Interviewer: The target is the 37S ribosomal protein Mrp17 from Taphrinales: MVLYELICLTRAQLTDTTVREIAKTAGATVINNGGVVRSIEDWGHRVLPKPIKKYQSKHDEARYFLMRFDTNPRVQKDLSLTIKLDPRVLRHSVVKLGERLDQIQLHKQPGS

The starting binder is this nanobody: EVQLVESGGGLVQAGGSLRLSCVASGITIRNHIMAWYRQPPGNERDWVATIYQEILQYADSVKGRFTVSRDNAKNTLYLQMNSLEPEDTATYYCWDFDNNIWGQGTLVTVSS

Backbone model:
């Protein structure tokens, strides 16, 4: 298992409920594939230092959340694709933070 | 007001058993990603168990000794702890991922 951090920027006008639904989908993907969700941080509404252009609209603001999780690299890539295809998401990034052998052992079944 | 309240902690001899409860109020946890964490004295908070729908996951250090479960009618998450060892001594926390809410914790002390 590898520890990752997702940073997700959604459309600014989304409700708290909708942002939580996006975060829930990400967390459920990790868990359904044998991973662990460690934390979520709601960074709230932020003015972007540089506007994001998506779907021929300029976005000067976004809602941010972070999620830390453990999974294998293939599930991480599948999650990233799912997020990328969500029209409510303006931008995302995933950063590898490290490997966590002392909390999640590799005795779980190997991934694909 | 949304709250998680843990209970059932206490002092127990090694080899003993305890059942922890986490009662949710102000929300329904039926379809939530719920987890148990523990923080040993002077250490970081460690993942113990996760429940989501039919999926149950356990840290290797507790697998076979601890069982996570949920009673939807009582809106309560449980952690059954058997064969307790001194290294299980910690404050145990309930976490609702969906709302990013933690309980205040319940202390478990295992003496030899």
């Amino acid at each position: 298992m590898v520890l990752y951090e997702l940073i997700c920027l959604t459309r600014a006008q989304l409700t708290d409920t909708t942002v939580r639904e996006i975060a829930k989908t990400a967390g459920a993907t990790v868990i359904n594939n044998g991973g662990v969700v460690r934390s979520i941080e709601d960074w709230g509404h932020r003015v972007l230092p540089k506007p994001i252009k998506k779907y021929q609209s300029k976005h000067d603001e976004a809602r941010y959340f972070l999620m830390r999780f453990d999974t294998n690299p293939r599930v991480q890539k599948d999650l990233s694709l799912t997020i990328k295809l969500d029209p409510r998401v303006l931008r995302h990034s995933v950063v590898k933070l490290g490997e966590r052998l002392d909390q999640i052992q590799l005795h779980k079944q190997p991934g694909s | 007001e949304v709250q998680l309240v843990e209970s059932g902690g206490g002092l127990v001899q090694a080899g003993g058993s305890l059942r922890l409860s986490c009662v949710a109020s102000g929300i329904t946890i039926r379809n939530h990603i719920m987890a148990w964490y523990r923080q040993p004295p002077g250490n970081e908070r460690d993942w113990v168990a996760t429940i989501y729908q039919e999926i149950l996951q356990y840290a290797d250090s507790v697998k076979g000794r601890f069982t996570v479960s949920r009673d939807n009618a009582k809106n309560t998450l449980y952690l059954q702890m058997n064969s307790l060892e001194p290294e299980d001594t910690a404050t145990y926390y309930c976490w609702d991922f969906d709302n990013n809410i933690w309980g205040q914790g319940t202390l478990v002390t295992v003496s030899s």

How does it sit?

Designer: It covers a helix and a neighbouring strand. Numbering each chain sequentially, rather than by antibody convention, binder I33, Y52 and I55 lie against the helix, where D98 pairs with target K24. Binder Y37, W47, W95 and N100 follow the strand from target V36 to I40, and binder F97 touches both elements. Every structure and binding outcome here is a prediction, with no experimental measurement behind it.

Interviewer: Take W95L/D98Q. Binder W95 covers target V37 through I40, and D98 forms a salt bridge with target K24. Does this mutant bind more poorly, as my colleague thinks?

Designer: Yes, far more poorly in the prediction. No reliable pose emerges, and the two swaps' effects cannot be separated here.

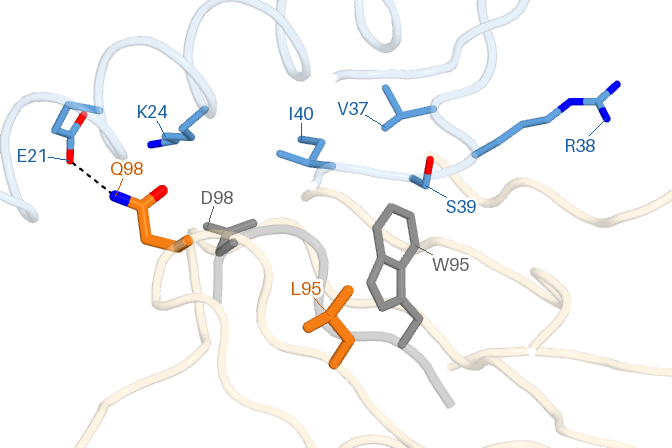
W95L/D98Q near target K24 and V37 to I40, with old side chains gray, new ones orange and target residues blue. Dashes in these pictures mark polar contacts in a single prediction; some don't hold up in repeat predictions, and the text doesn't count them.

Interviewer: Binder F97 touches target A23, G27, V37, I40 and M67. How does F97N affect the favourability of binding?

Designer: Predicted favourability drops sharply, with no convincing placement. Polar asparagine probably suits this greasy patch badly.

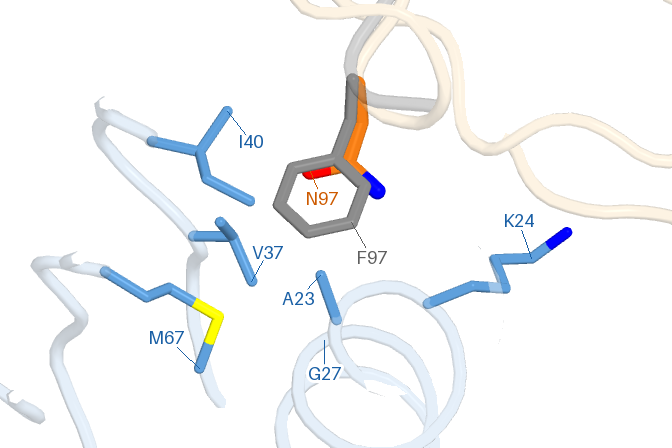
F97N laid onto the earlier pose, near target A23, G27, V37, I40 and M67.

Interviewer: At that same patch, does F97L weaken or strengthen the grip?

Designer: It strengthens the predicted grip and becomes the current lead. Leucine meets target K24, V37 and I40. The pose shifts, bringing binder I33 against target A28 and letting Q57 hydrogen-bond to the backbone of target I31. A smaller hydrophobic side chain may let its neighbours settle better.

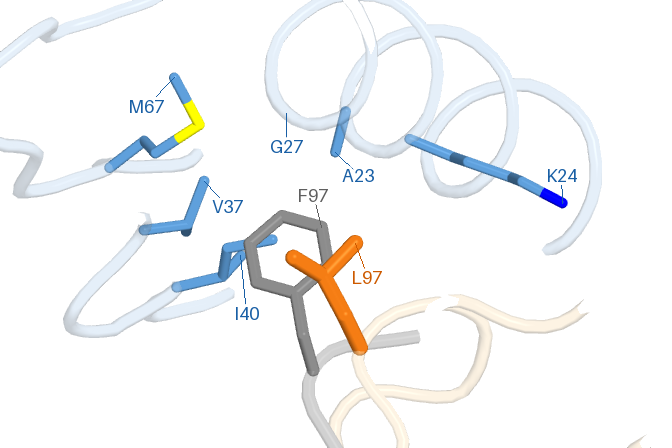
F97L among target A23, K24, G27, V37, I40 and M67.

Interviewer: Binder I33 now touches target K24, A28 and I31, while W95 still covers the strand. Does I33W/W95V bind more poorly than the current lead?

Designer: Yes, modelled binding is far poorer, with no dependable pose. Tryptophan might crowd the helix, but either swap could be responsible.

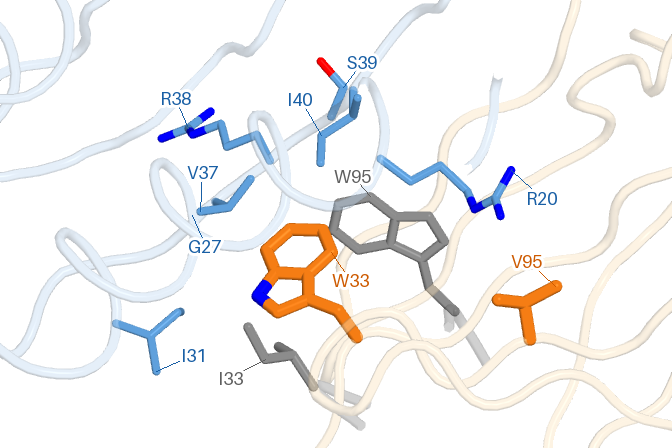
I33W/W95V beside target G27, I31 and V37 to I40.

Interviewer: I33E/D98P changes that helix contact and the partner of target K24. What happens to favourability?

Designer: It is predicted to fall steeply, and the placement is uncertain. Putting charge against a hydrophobic surface and removing a salt bridge could both hurt.

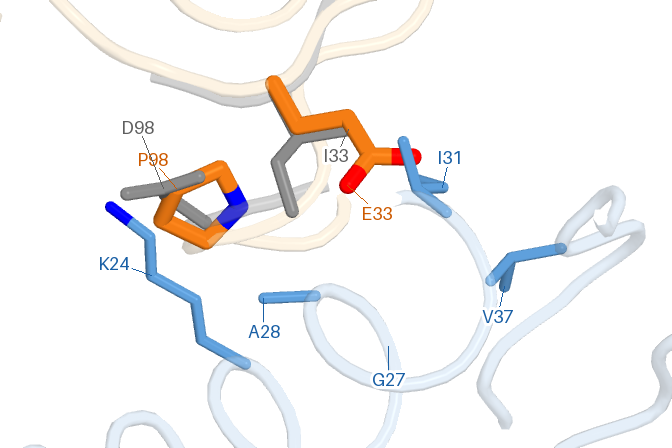
I33E/D98P laid onto the earlier pose, near target K24, A28 and I31.

Interviewer: Does I33L alone, beside target K24, A28 and I31, loosen or tighten the hold?

Designer: It greatly loosens the predicted hold, leaving no trustworthy pose. Leucine matches isoleucine in size and greasiness, so where the side chain branches probably matters.

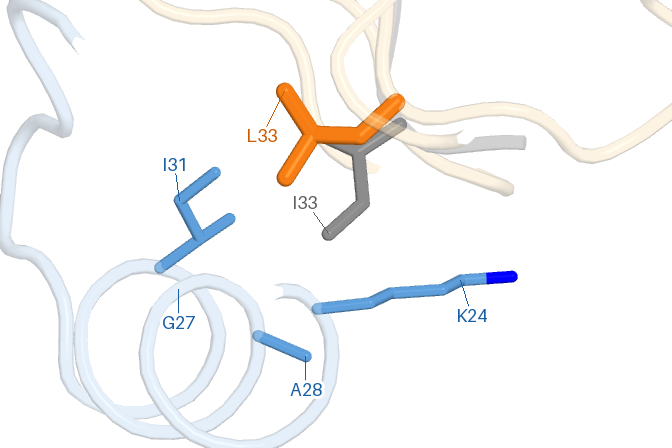
I33L beside target K24, G27, A28 and I31.

Interviewer: Binder Y52 rests on target K24, A28 and I31, and Q57 bonds to that isoleucine's backbone. Is Y52F/Q57T a poorer binder, as my colleague suspects?

Designer: Yes, it is predicted to be much poorer. In a shifted pose, F52 keeps target K24 and A28 but loses I31, while T57 makes no lasting contact. Both positions letting go of target I31 may contribute.

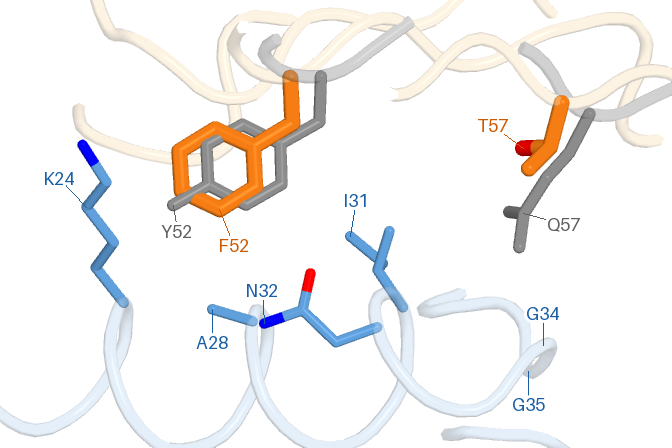
Y52F/Q57T near target K24, A28, I31 and G35.

Interviewer: Binder L97 touches target K24, V37 and I40, while N100 leans on that isoleucine and bonds to its backbone. How does L97Y/N100I affect favourability?

Designer: Computed favourability is about unchanged, so the current lead stays. Y97 hydrogen-bonds to the backbones of target A23 and G27 and fills the hydrophobic patch, while I100 touches target I40 without the bond. The pose moves, and binder I33, Q57 and W95 lose contacts with target A28, I31 and V37 respectively. Gains and losses may cancel.

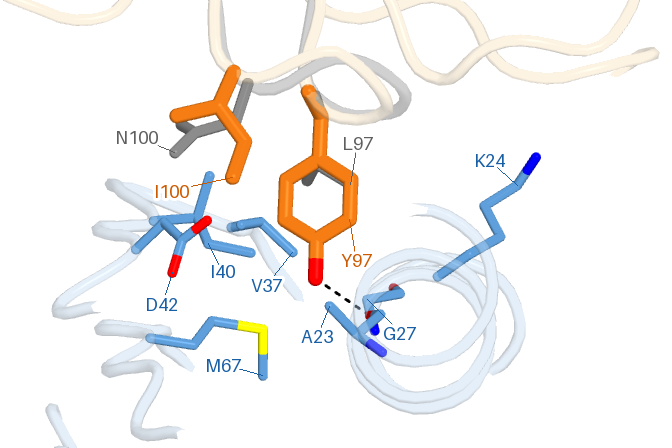
L97Y/N100I among target A23, G27, V37, I40 and M67.

Interviewer: Binder D98 pairs with target K24. Does D98Q by itself weaken or strengthen the grip?

Designer: It severely weakens the predicted grip, and no clear pose remains. Glutamine is longer and neutral, which suggests that the charge pairing matters.

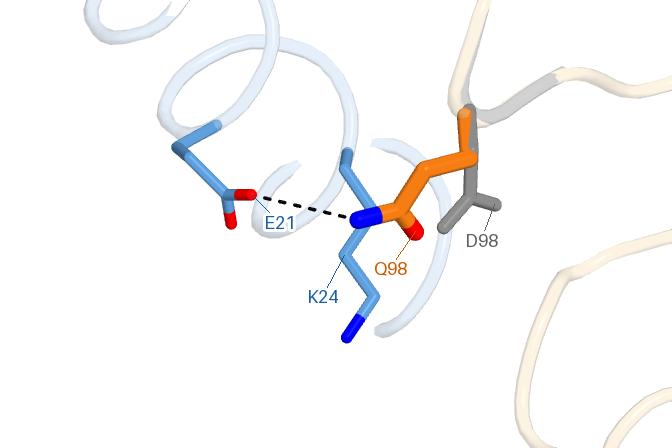
D98Q beside target E21 and K24.

Interviewer: Binder Q57 bonds to the backbone of target I31. Does Q57T alone bind more poorly?

Designer: Yes, predicted binding is poorer. Threonine finds no stable contact, the pose shifts, and binder W95 loses target R38. A short, branched side chain may fit badly here. Y52F/Q57T fares worse still, implying that the tyrosine's hydroxyl also helps.

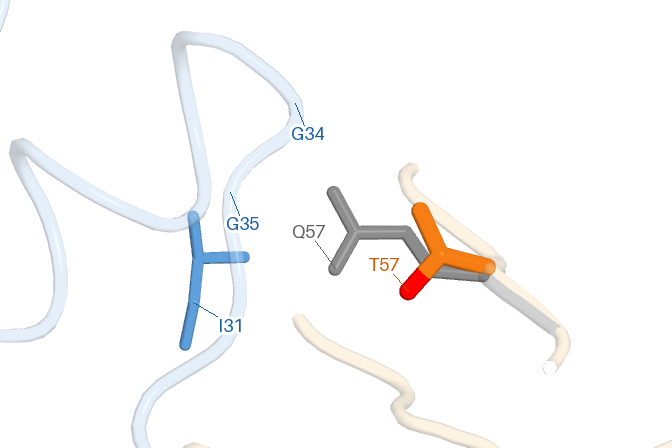
Q57T near target I31, G34 and G35.

Interviewer: L97W/D98G alters the binder's contacts with target K24, V37 and I40. How does favourability respond?

Designer: It plunges in the prediction, without a credible pose. Losing the salt bridge could be enough, so tryptophan cannot be judged separately.

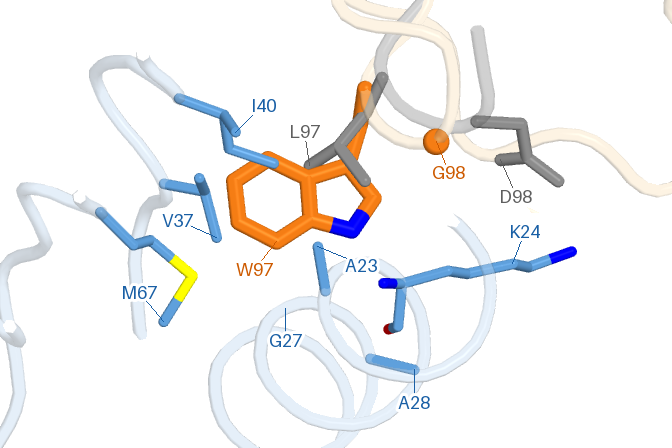
L97W/D98G laid onto the earlier pose, near target K24, V37, I40 and M67.

Interviewer: Binder N99 only grazes target R20. Does N99T loosen or tighten the hold?

Designer: It loosens the modelled hold. The pose shifts, but threonine grazes the same arginine, so the contacts don't explain the loss.

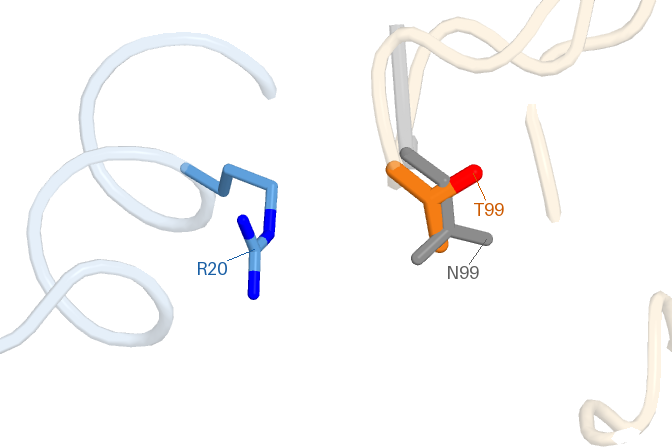
N99T beside target R20.

Interviewer: Q57N/N99F changes the residues that bond to target I31 and brush target R20. Does it bind more poorly, as my colleague thinks?

Designer: No, it is predicted to bind more strongly, and both swaps join F97L in the current lead. F99 rests against target R20, N57 skims target I31, G34 and G35, and a shift brings binder T50 onto target I31. An aromatic ring against arginine is a plausible gain, though neither swap is isolated.

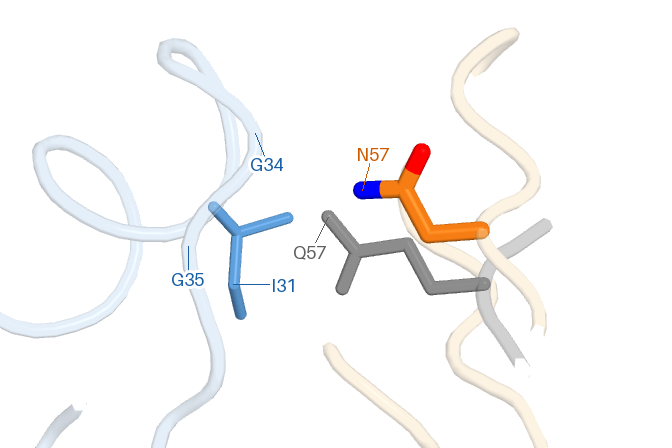
Q57N near target I31, G34 and G35.

Interviewer: Binder W95 spans target V37 to I40, and N100 bonds to the backbone of target I40. What does W95S/N100W do to favourability?

Designer: Predicted favourability rises, making this mutant the current lead. S95 has no persistent contact, but W100 reaches target V19, R20, A23, I40, D42 and F65. As the pose adjusts, binder T50 replaces Y37 in bonding to the backbone of target V37. The new tryptophan may more than repay the old one's loss, with serine perhaps making room, but the credit belongs to the pair.

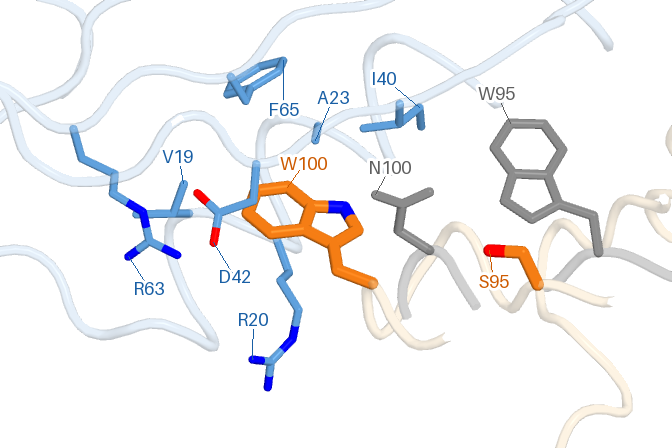
W95S/N100W with target V19, R20, A23, I40, D42 and F65.

Interviewer: Binder I33 now meets target K24, G27 and I31, while Y58 has no regular partner. Does I33V/Y58M weaken or strengthen the grip?

Designer: It weakens the computed grip. V33 loses target G27 and M58 stays off the target. Thinner packing may be the cost, even though binder K63 no longer sits near the like-charged target R100. An indirect effect of Y58M remains possible.

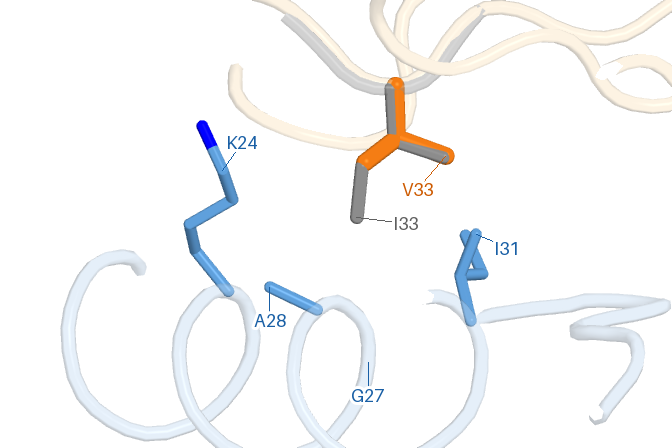
I33V beside target K24, G27, A28 and I31.

Interviewer: Binder I55 lies against target I31. Is I55A a poorer binder?

Designer: No, predicted binding is comparable, and the current lead stays. Alanine hardly reaches target I31, suggesting that this contact contributes little.

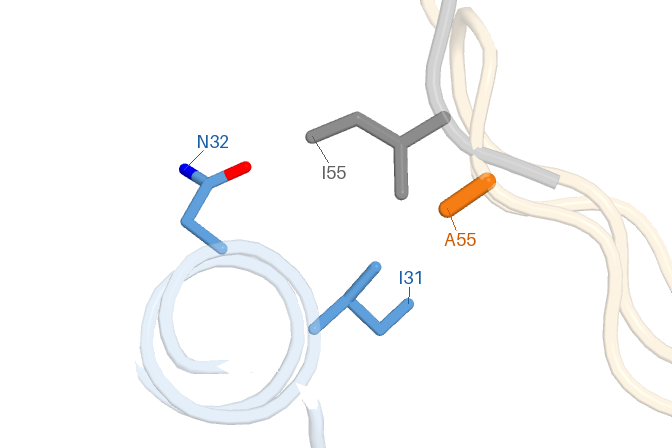
I55A beside target I31 and N32.

Interviewer: Binder Y52 covers target K24, A28 and I31, and D98 pairs with that lysine. How does Y52V/D98S affect favourability?

Designer: It falls a long way in the prediction, with no reliable placement. Removing both the ring and the charge around target K24 is a likely cause.

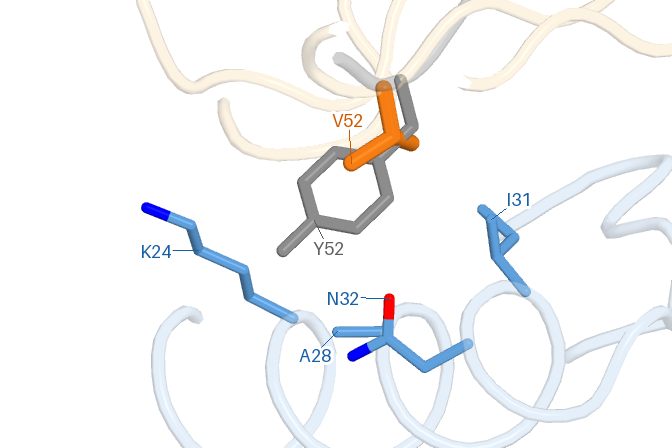
Y52V near target K24, A28, I31 and N32.

Interviewer: Binder T50 bonds to the backbone of target V37. Does T50N loosen or tighten the hold?

Designer: It greatly loosens the predicted hold. Yet asparagine keeps that bond, and binder K63 is no longer close to target R100, so the contacts leave this unexplained.

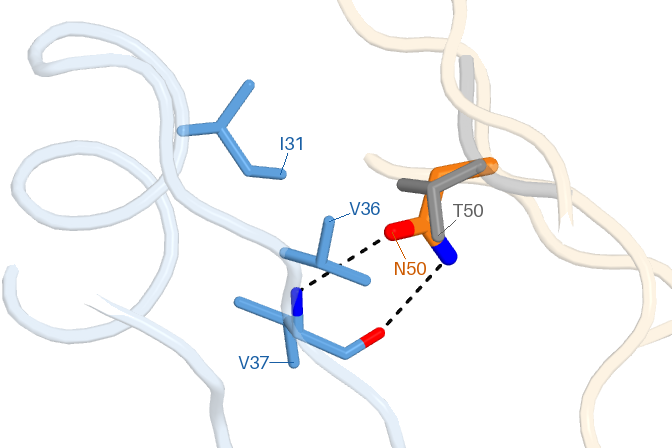
T50N beside target I31, V36 and V37.

Interviewer: Which design comes out best overall?

Designer: The Q57N/W95S/F97L/N99F/N100W mutant, with a confidently modelled interface and far better predicted binding than the start: EVQLVESGGGLVQAGGSLRLSCVASGITIRNHIMAWYRQPPGNERDWVATIYQEILNYADSVKGRFTVSRDNAKNTLYLQMNSLEPEDTATYYCSDLDFWIWGQGTLVTVSS

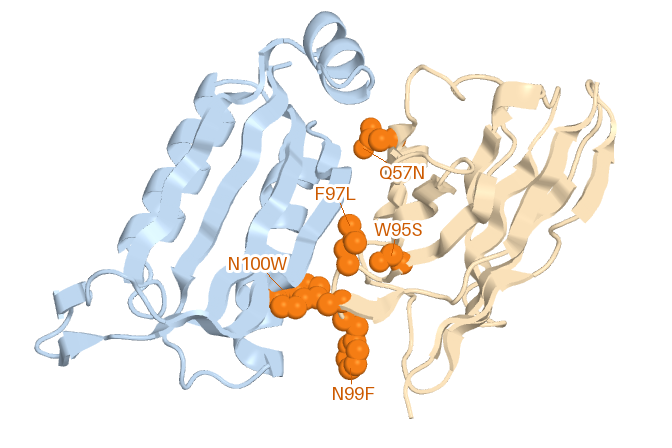
The final complex, with the target pale blue, the binder pale orange and side chains that differ from the start as orange spheres.

Interviewer: What does this target want from a binder?

Designer: The predictions favour a negative charge at binder position 98 facing target K24, with I33's branched shape and Y52's ring along the helix towards target I31. At binder 97 they favour a hydrophobic side chain near target I40, with leucine ahead of phenylalanine. They also favour aromatics at 99, against target R20, and at 100, between target V19, I40 and F65, though these gains come paired with N57 and S95 respectively. Binder Y37 and T50 supply hydrogen bonds to the strand's backbone, while position 55 tolerates alanine.

They argue against neutralising binder D98, reshaping I33, putting asparagine at 50 or 97, or putting threonine at 57 or 99. Even a swap as mild-looking as I33L can carry a large predicted cost.